The binder covers a largely helical face of a DUF2267 domain-containing protein from Ohtaekwangia sp. This surface mixes aliphatic and aromatic side chains with charged ones, and takes in the protein's N-terminus and a loop. The starting design is a 70-residue minibinder that lays two helices across it.

Target: MFEAHEVEARKFVGQVAAEMNQPEDHQTVMRVMTSVFHAIRDVITVEESLHLIAQLPLYIKGLYVTEWHLGEKKKMKDKDDFIESLLLKNDKTGALDFGTDEKALTRTKAVIKVLKRKVSPGLIEKLIAQFPADLKDLWYEDAVAGSPAKSIL

Starting binder: MTKEEKEEKLEMIKILFEIDEALKKISNEYLERNEGTDLYEAKKVARDLIEESREDEKELIKDLKEVLAQ

Folding the sequences together gives this model.
Amino acid sequence: MFEAHEVEARKFVGQVAAEMNQPEDHQTVMRVMTSVFHAIRDVITVEESLHLIAQLPLYIKGLYVTEWHLGEKKKMKDKDDFIESLLLKNDKTGALDFGTDEKALTRTKAVIKVLKRKVSPGLIEKLIAQFPADLKDLWYEDAVAGSPAKSIL
Amino acid sequence: MTKEEKEEKLEMIKILFEIDEALKKISNEYLERNEGTDLYEAKKVARDLIEESREDEKELIKDLKEVLAQ
Repeated sequence: MFEAHEVEARKFVGQVAAEMNQPEDHQTVMRVMTSVFHAIRDVITVEESLHLIAQLPLYIKGLYVTEWHLGEKKKMKDKDDFIESLLLKNDKTGALDFGTDEKALTRTKAVIKVLKRKVSPGLIEKLIAQFPADLKDLWYEDAVAGSPAKSIL
Repeated sequence: MTKEEKEEKLEMIKILFEIDEALKKISNEYLERNEGTDLYEAKKVARDLIEESREDEKELIKDLKEVLAQ
């Protein structure tokens, strides 16, 4: 039913808004979500993108598939490449939405955190496997108090 | 149904049509890029995912057309 799809999509957006500490600015949340989805889409294969959208709420799937062209993939190697990709997804608002490295990575992690709640763990592992090594930590909780992997730095 | 509710539902119909168009486009591009390899399996997977999405969209479009006819 149409109303059920709308409710699921609003719940997803509301969860991202909460993770971003932006509970009342859904326009910014929607732009951020779209840009992050498109950056993820550029990293993973078409096959995994199709598996991913099959598990998303219908309206959120719609955001994912906008402006999709297979010939536009760029090889991302590190966080600088990913942040540049985010900035370029919307030339009018990209600097506002992702204008510092901290903001860009924090907002990406917020979207991914909600995505991990919605999507099966098996698919999440397949997505992580397709991410370059420098970008894999976007998929894991940033444990401020004691992340062993981060303490090497 | 209010004017704003009708406008919101029309926007969602546009998104449903855009999803269908995008998936058809990507399916065709994917098959072209995999021409001459394991094309049967790639074609089957792409078709099955697109068809499943279309069935959900058909029900949504039907409901929205009924609302718009009011």

Every structure and outcome here comes from computer prediction, with nothing measured at the bench. Mutations are always in the binder. Each mutant is built on and compared with the baseline, the best design so far.

## Mutant 1: Y30D

Y30, on the binder's first helix, rests against target V46. The mutant comes out behind in the prediction, with no reliable binding pose. A short, charged aspartate probably cannot cover the valine as an aromatic ring does.

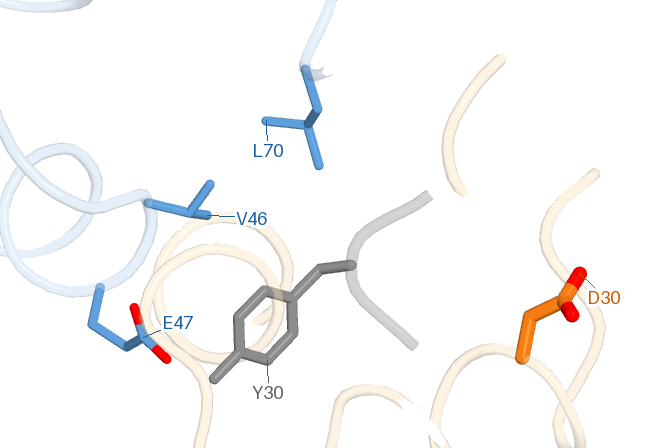
Y30D overlaid on the baseline pose near target V46, E47 and L70, with the old side chain gray, the new one orange and target residues blue. Dashes in these pictures mark polar contacts in a single prediction; only those that persist from model to model count as bonds in the text.

## Mutant 2: L49E

L49, on the second helix, leans on target L50. The prediction is essentially unchanged, so the baseline stays. The glutamate only grazes target L50 and H51, which suggests this design depends little on the leucine's contact.

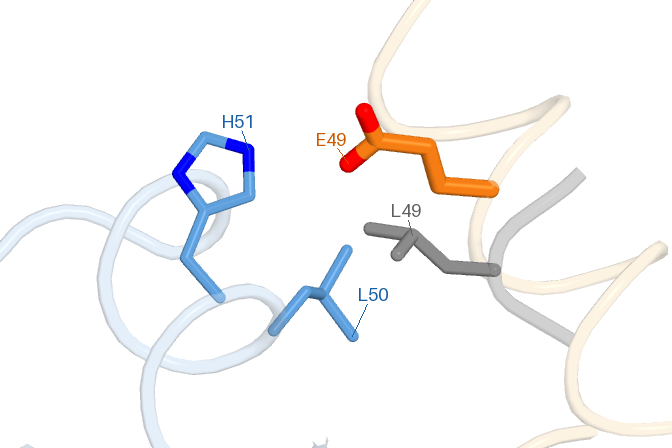
L49E beside target L50 and H51.

## Mutant 3: K9M/R33Y

K9 lies against target F2 and forms a salt bridge with target E3, while R33 touches target L70. This pair is expected to be a weaker binder, and its placement becomes uncertain. Both mutations remove a positive charge, and either could be responsible.

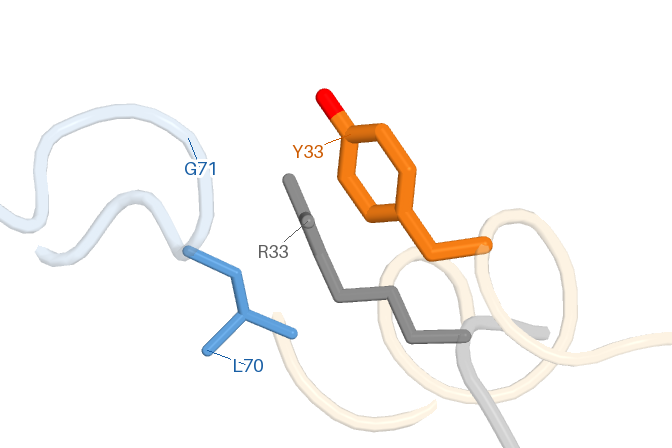
R33Y near target L70 and G71.

## Mutant 4: I26E

I26 nestles against the target loop at W68, H69 and L70. With glutamate here, the design falls behind in the prediction and has no dependable pose. Burying a carboxylate against tryptophan and leucine is likely costly, since it gives up water without finding a good partner.

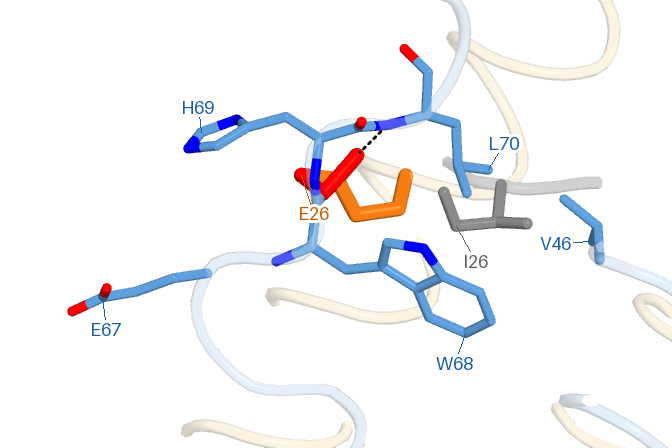
I26E among target V46, E67, W68, H69 and L70.

## Mutant 5: E18Q

E18, on the first helix, has no lasting contact with the target. Removing its charge leaves the prediction about level. The glutamine makes no lasting contact either. Elsewhere, binder E52 gains a salt bridge to target K61 and binder L64 leaves target F2, with no net benefit.

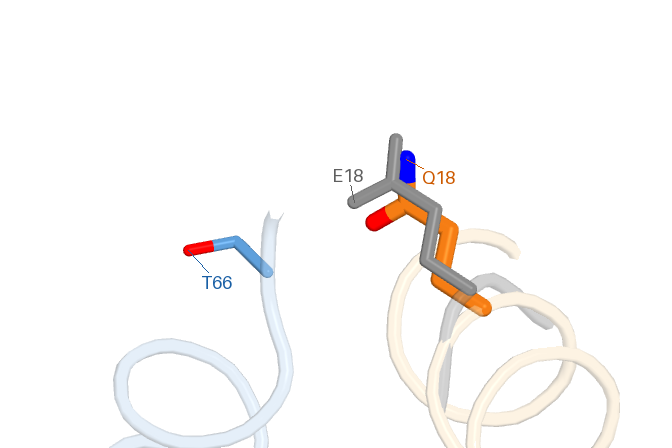
E18Q near target T66.

## Mutant 6: I26Y/S53Y

I26 sits against the target's W68 loop, and S53 hydrogen bonds to target K61. The double tyrosine is expected to bind more weakly, and no clear pose emerges. The rings may crowd the interface, though the two effects cannot be separated.

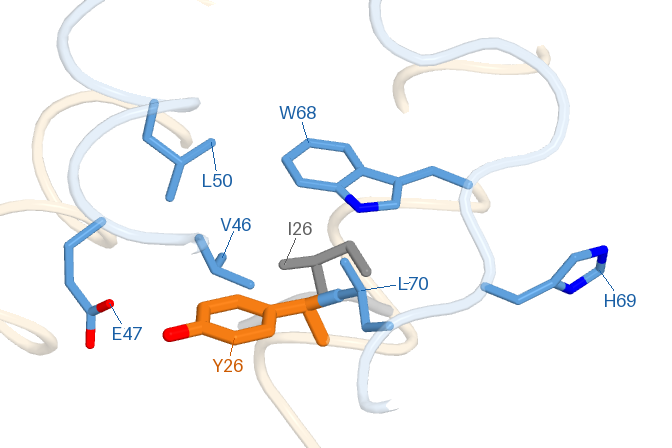
I26Y with target V46, E47, L50, W68, H69 and L70.

## Mutant 7: R33G

R33 lies along target L70, late in the binder's first helix. Glycine puts the design behind in the prediction, without a trustworthy pose. It removes the side chain that covered the leucine and tends to loosen helices, and both effects could matter.

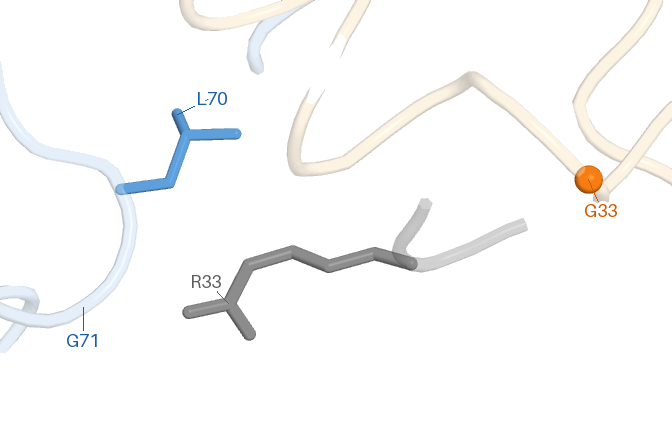
R33G overlaid on the baseline pose beside target L70 and G71.

## Mutant 8: L23K/L60S

L23 brushes target L50, I53 and W68, while L60 sits against target H5 and L58. A weaker binder is expected, and the prediction cannot place it confidently. Trading two leucines for polar residues plausibly erodes the binder's hydrophobic face.

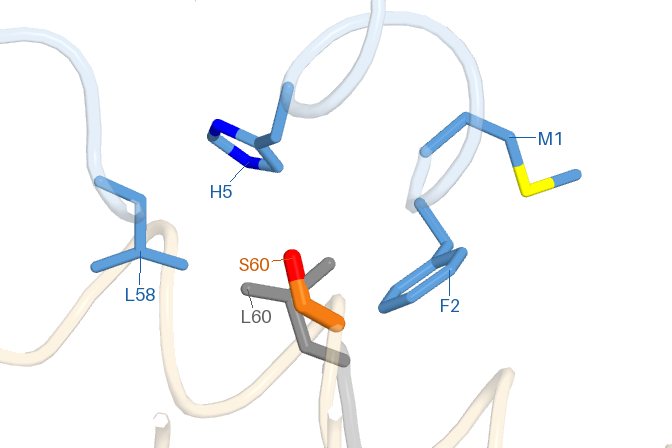
L60S overlaid on the baseline pose near target M1, F2, H5 and L58.

## Mutant 9: I19M/I26F/E29F

I19 meets target K61, G62 and V65, and I26 meets the W68 loop. E29 touches target L70 and hydrogen bonds to its backbone. The triple comes out behind in the prediction, with no settled pose. All the replacements are hydrophobic, so shape or the lost hydrogen bond may be the problem.

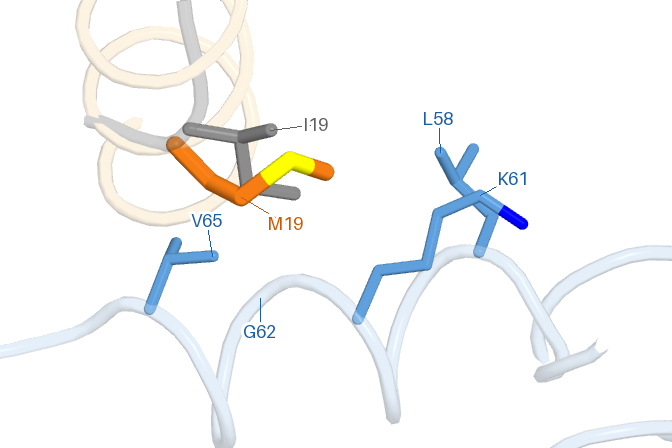
I19M facing target L58, K61, G62 and V65.

## Mutant 10: L23D/L49E/L64M

L23 lightly touches target L50, I53 and W68, L49 contacts target L50, and L64 contacts target F2. This mutant is expected to be a weaker binder and lacks a reliable pose. L49E was tolerated alone, so suspicion falls on the other mutations, especially an aspartate placed near hydrophobic residues.

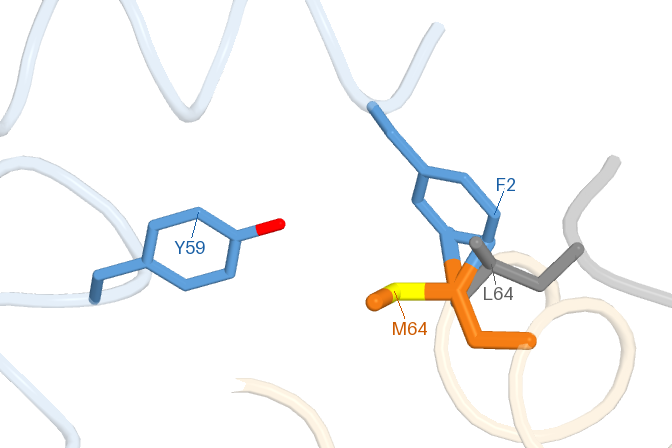
L64M near target F2 and Y59.

## Mutant 11: E41A

E41, on the second helix, makes no persistent contact with the target. The mutant comes out ahead in the prediction and becomes the baseline. The alanine makes none either, but binder V45 now meets target E47, and binder D63 meets target F2. The benefit looks indirect: alanine favors helices, and dropping a negative charge may ease the approach to target E47.

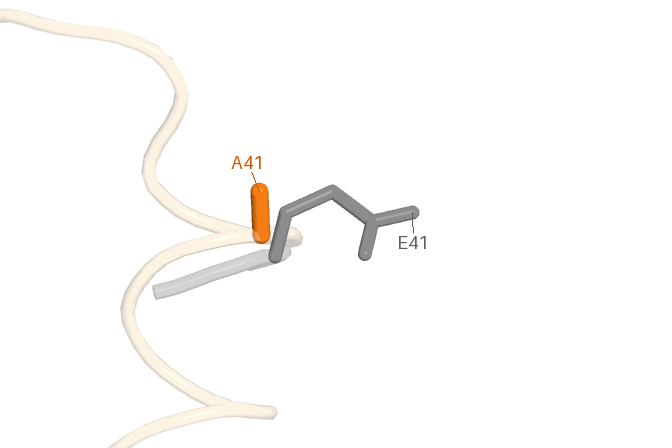
E41A, with the old binder overlaid on the new pose and no target residue close enough to draw.

## Mutant 12: V45E

In the new baseline, V45 rests on target E47. Glutamate comes out behind in the prediction, leaving the pose uncertain. Repulsion between neighboring carboxylates is the likely reason.

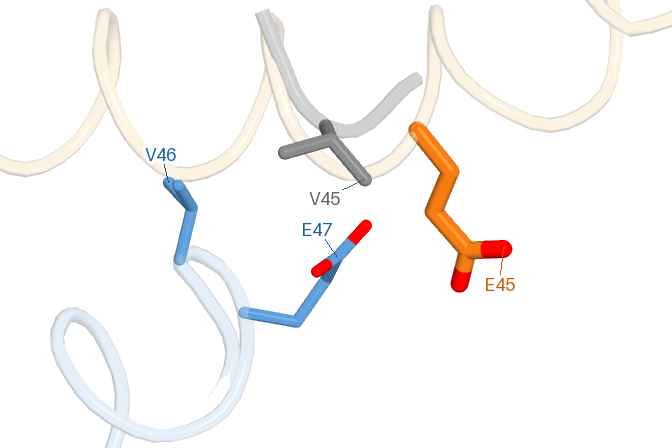
V45E beside target V46 and E47.

## Mutant 13: E8T/I26V

E8 sits near the like-charged target E6, and I26 contacts target W68, H69 and L70. The result is roughly a tie in the prediction, and neither mutation is kept. The threonine just skims target E6, while the valine holds W68 and L70 but loses H69. Reduced repulsion might offset reduced packing, or both effects may be small.

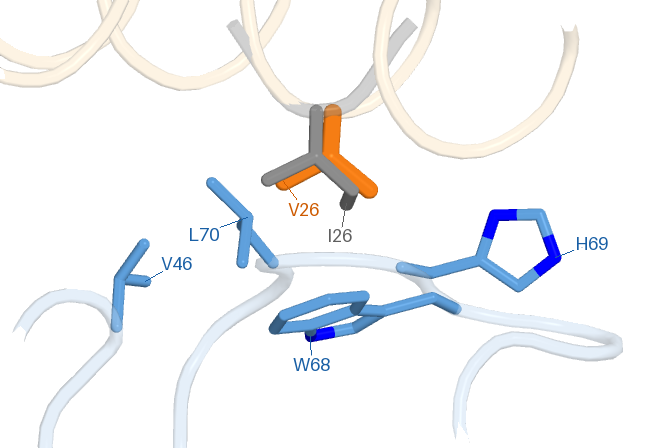
I26V with target V46, W68, H69 and L70.

## Mutant 14: L23F/I26T/R33L

L23 now packs against target I53 and W68, next to I26 on the target loop. R33 contacts target L70 and G71 and hydrogen bonds to the L70 backbone. The mutant lands far behind in the prediction, with no credible pose. Added bulk, added polarity and a lost hydrogen bond all affect one patch, so the blame cannot be divided.

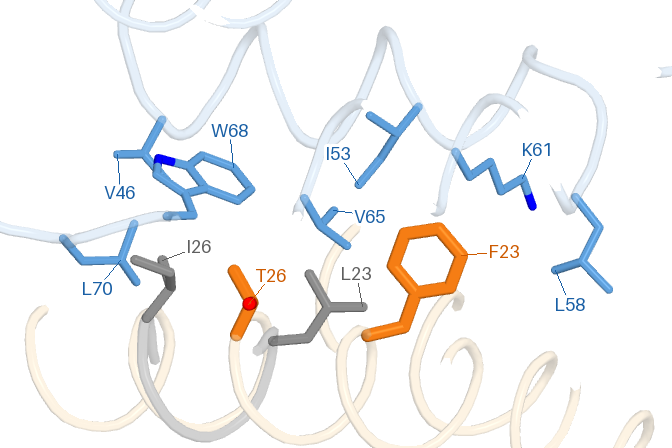
I26T and L23F among target V46, I53, L58, K61, V65, W68 and L70.

## Mutant 15: K9Q/I26V

K9 lies on target F2, and I26 on the W68 loop. This pair is expected to be a much weaker binder, and its position is unresolved. I26V was tolerated alongside E8T, which points toward K9Q or the combination, though neither mutation is tested alone.

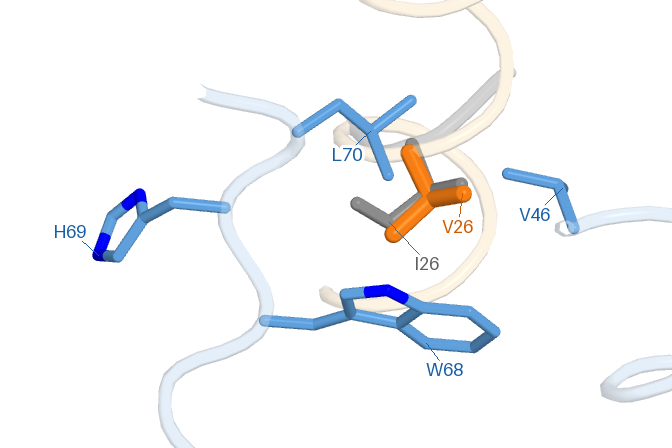
I26V near target V46, W68, H69 and L70.

## Mutant 16: K9Y/D63Y

K9 and D63 both touch target F2, from different helices. Two tyrosines leave the prediction about where it was, and the baseline stands. Binder Y9 only grazes target M1, while binder Y63 packs against target M1 and F2. Lysine is therefore not essential at position 9, at least when another ring covers F2.

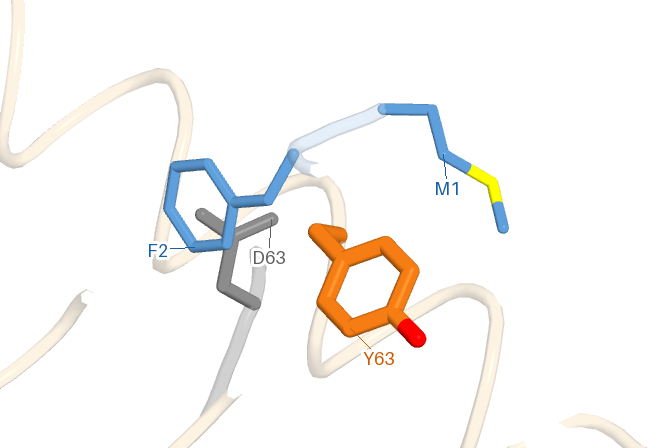
D63Y by target M1 and F2, with the old binder overlaid on the new pose.

## Mutant 17: D20S/N28K

D20 and N28 lie on the first helix, neither in steady contact with the target. The mutant comes out far ahead in the prediction, and both mutations join the baseline.

The new residues make no steady contacts either, but the pose shifts. Binder M12 reaches target E6, binder L16 reaches target F2, and binder I19 trades target K61 and V65 for Y59. Binder E8 also leaves the like-charged target E6. Making this acidic binder less negative may help, but the contacts do not explain how either mutation causes the shift.

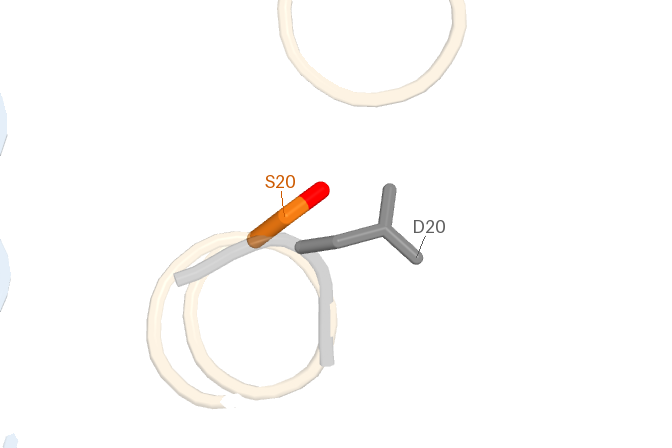
D20S, with the old binder overlaid on the new pose and no target residue near enough to show.

## Mutant 18: L16F/V45T/D56T

L16 sits among target F2, L58 and Y59, V45 now touches target L50, and D56 touches target M1. The triple is expected to be a stronger binder and becomes the baseline.

Binder F16 keeps the leucine's partners and adds target H5 and E6. Binder T45 retains target L50 and hydrogen bonds to target H51. Binder T56 only brushes target L58, and binder L49 picks up target A54. Fuller packing and the new hydrogen bond are both plausible contributors, but neither is isolated.

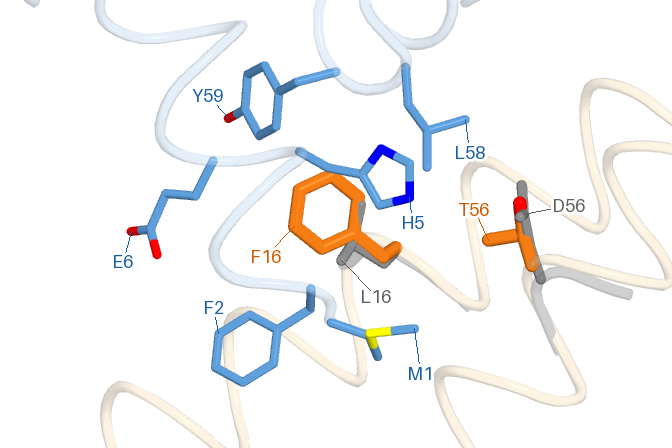
L16F and D56T with target M1, F2, H5, E6, L58 and Y59.

## The final design

The best design overall carries L16F/D20S/N28K/E41A/V45T/D56T. It comes out far ahead of the start in the prediction, with a confidently modelled interface.

Final binder: MTKEEKEEKLEMIKIFFEISEALKKISKEYLERNEGTDLYAAKKTARDLIEESRETEKELIKDLKEVLAQ

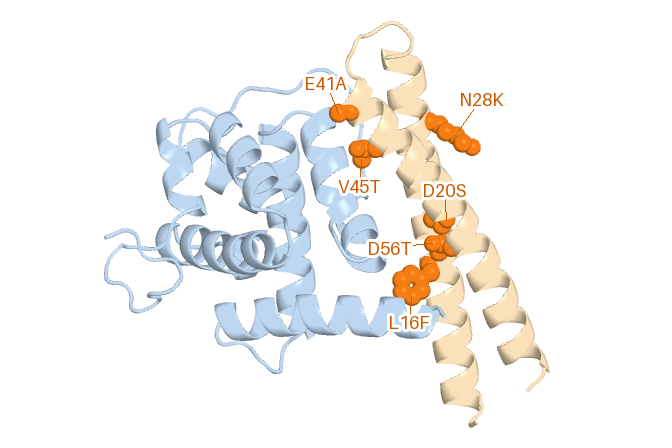
The final complex, with the target pale blue, the binder pale orange and the side chains that differ from the start as orange spheres.

## What this target wants

The predictions favor a hydrophobic stripe along the binder's first helix. At one end, binder M12, I13, I15, F16 and I19 cover the patch formed by target F2, L58 and Y59, with room for an aromatic ring at position 16. Further along, binder L23 meets target K61 and V65. Position 26 appears to suit a branched aliphatic residue against target W68 and L70. Tyrosine at 30 covers target V46, and arginine at 33 both packs against target L70 and hydrogen bonds to its backbone.

On the second helix, the favored design has a small, uncharged residue at 45, where threonine can hydrogen bond to target H51. Binder D63 holds the backbone of target M1 and F2.

The predictions argue against acidic residues at binder positions 26, 30 and 45, and against glycine at 33. Large rings at 26 are also suspect, though tried only in combination. Finally, positions outside the interface deserve attention: E41A and D20S/N28K both reduce the binder's negative charge and improve predicted binding without steadily touching the target, although E18Q shows that removing an acid does not always help.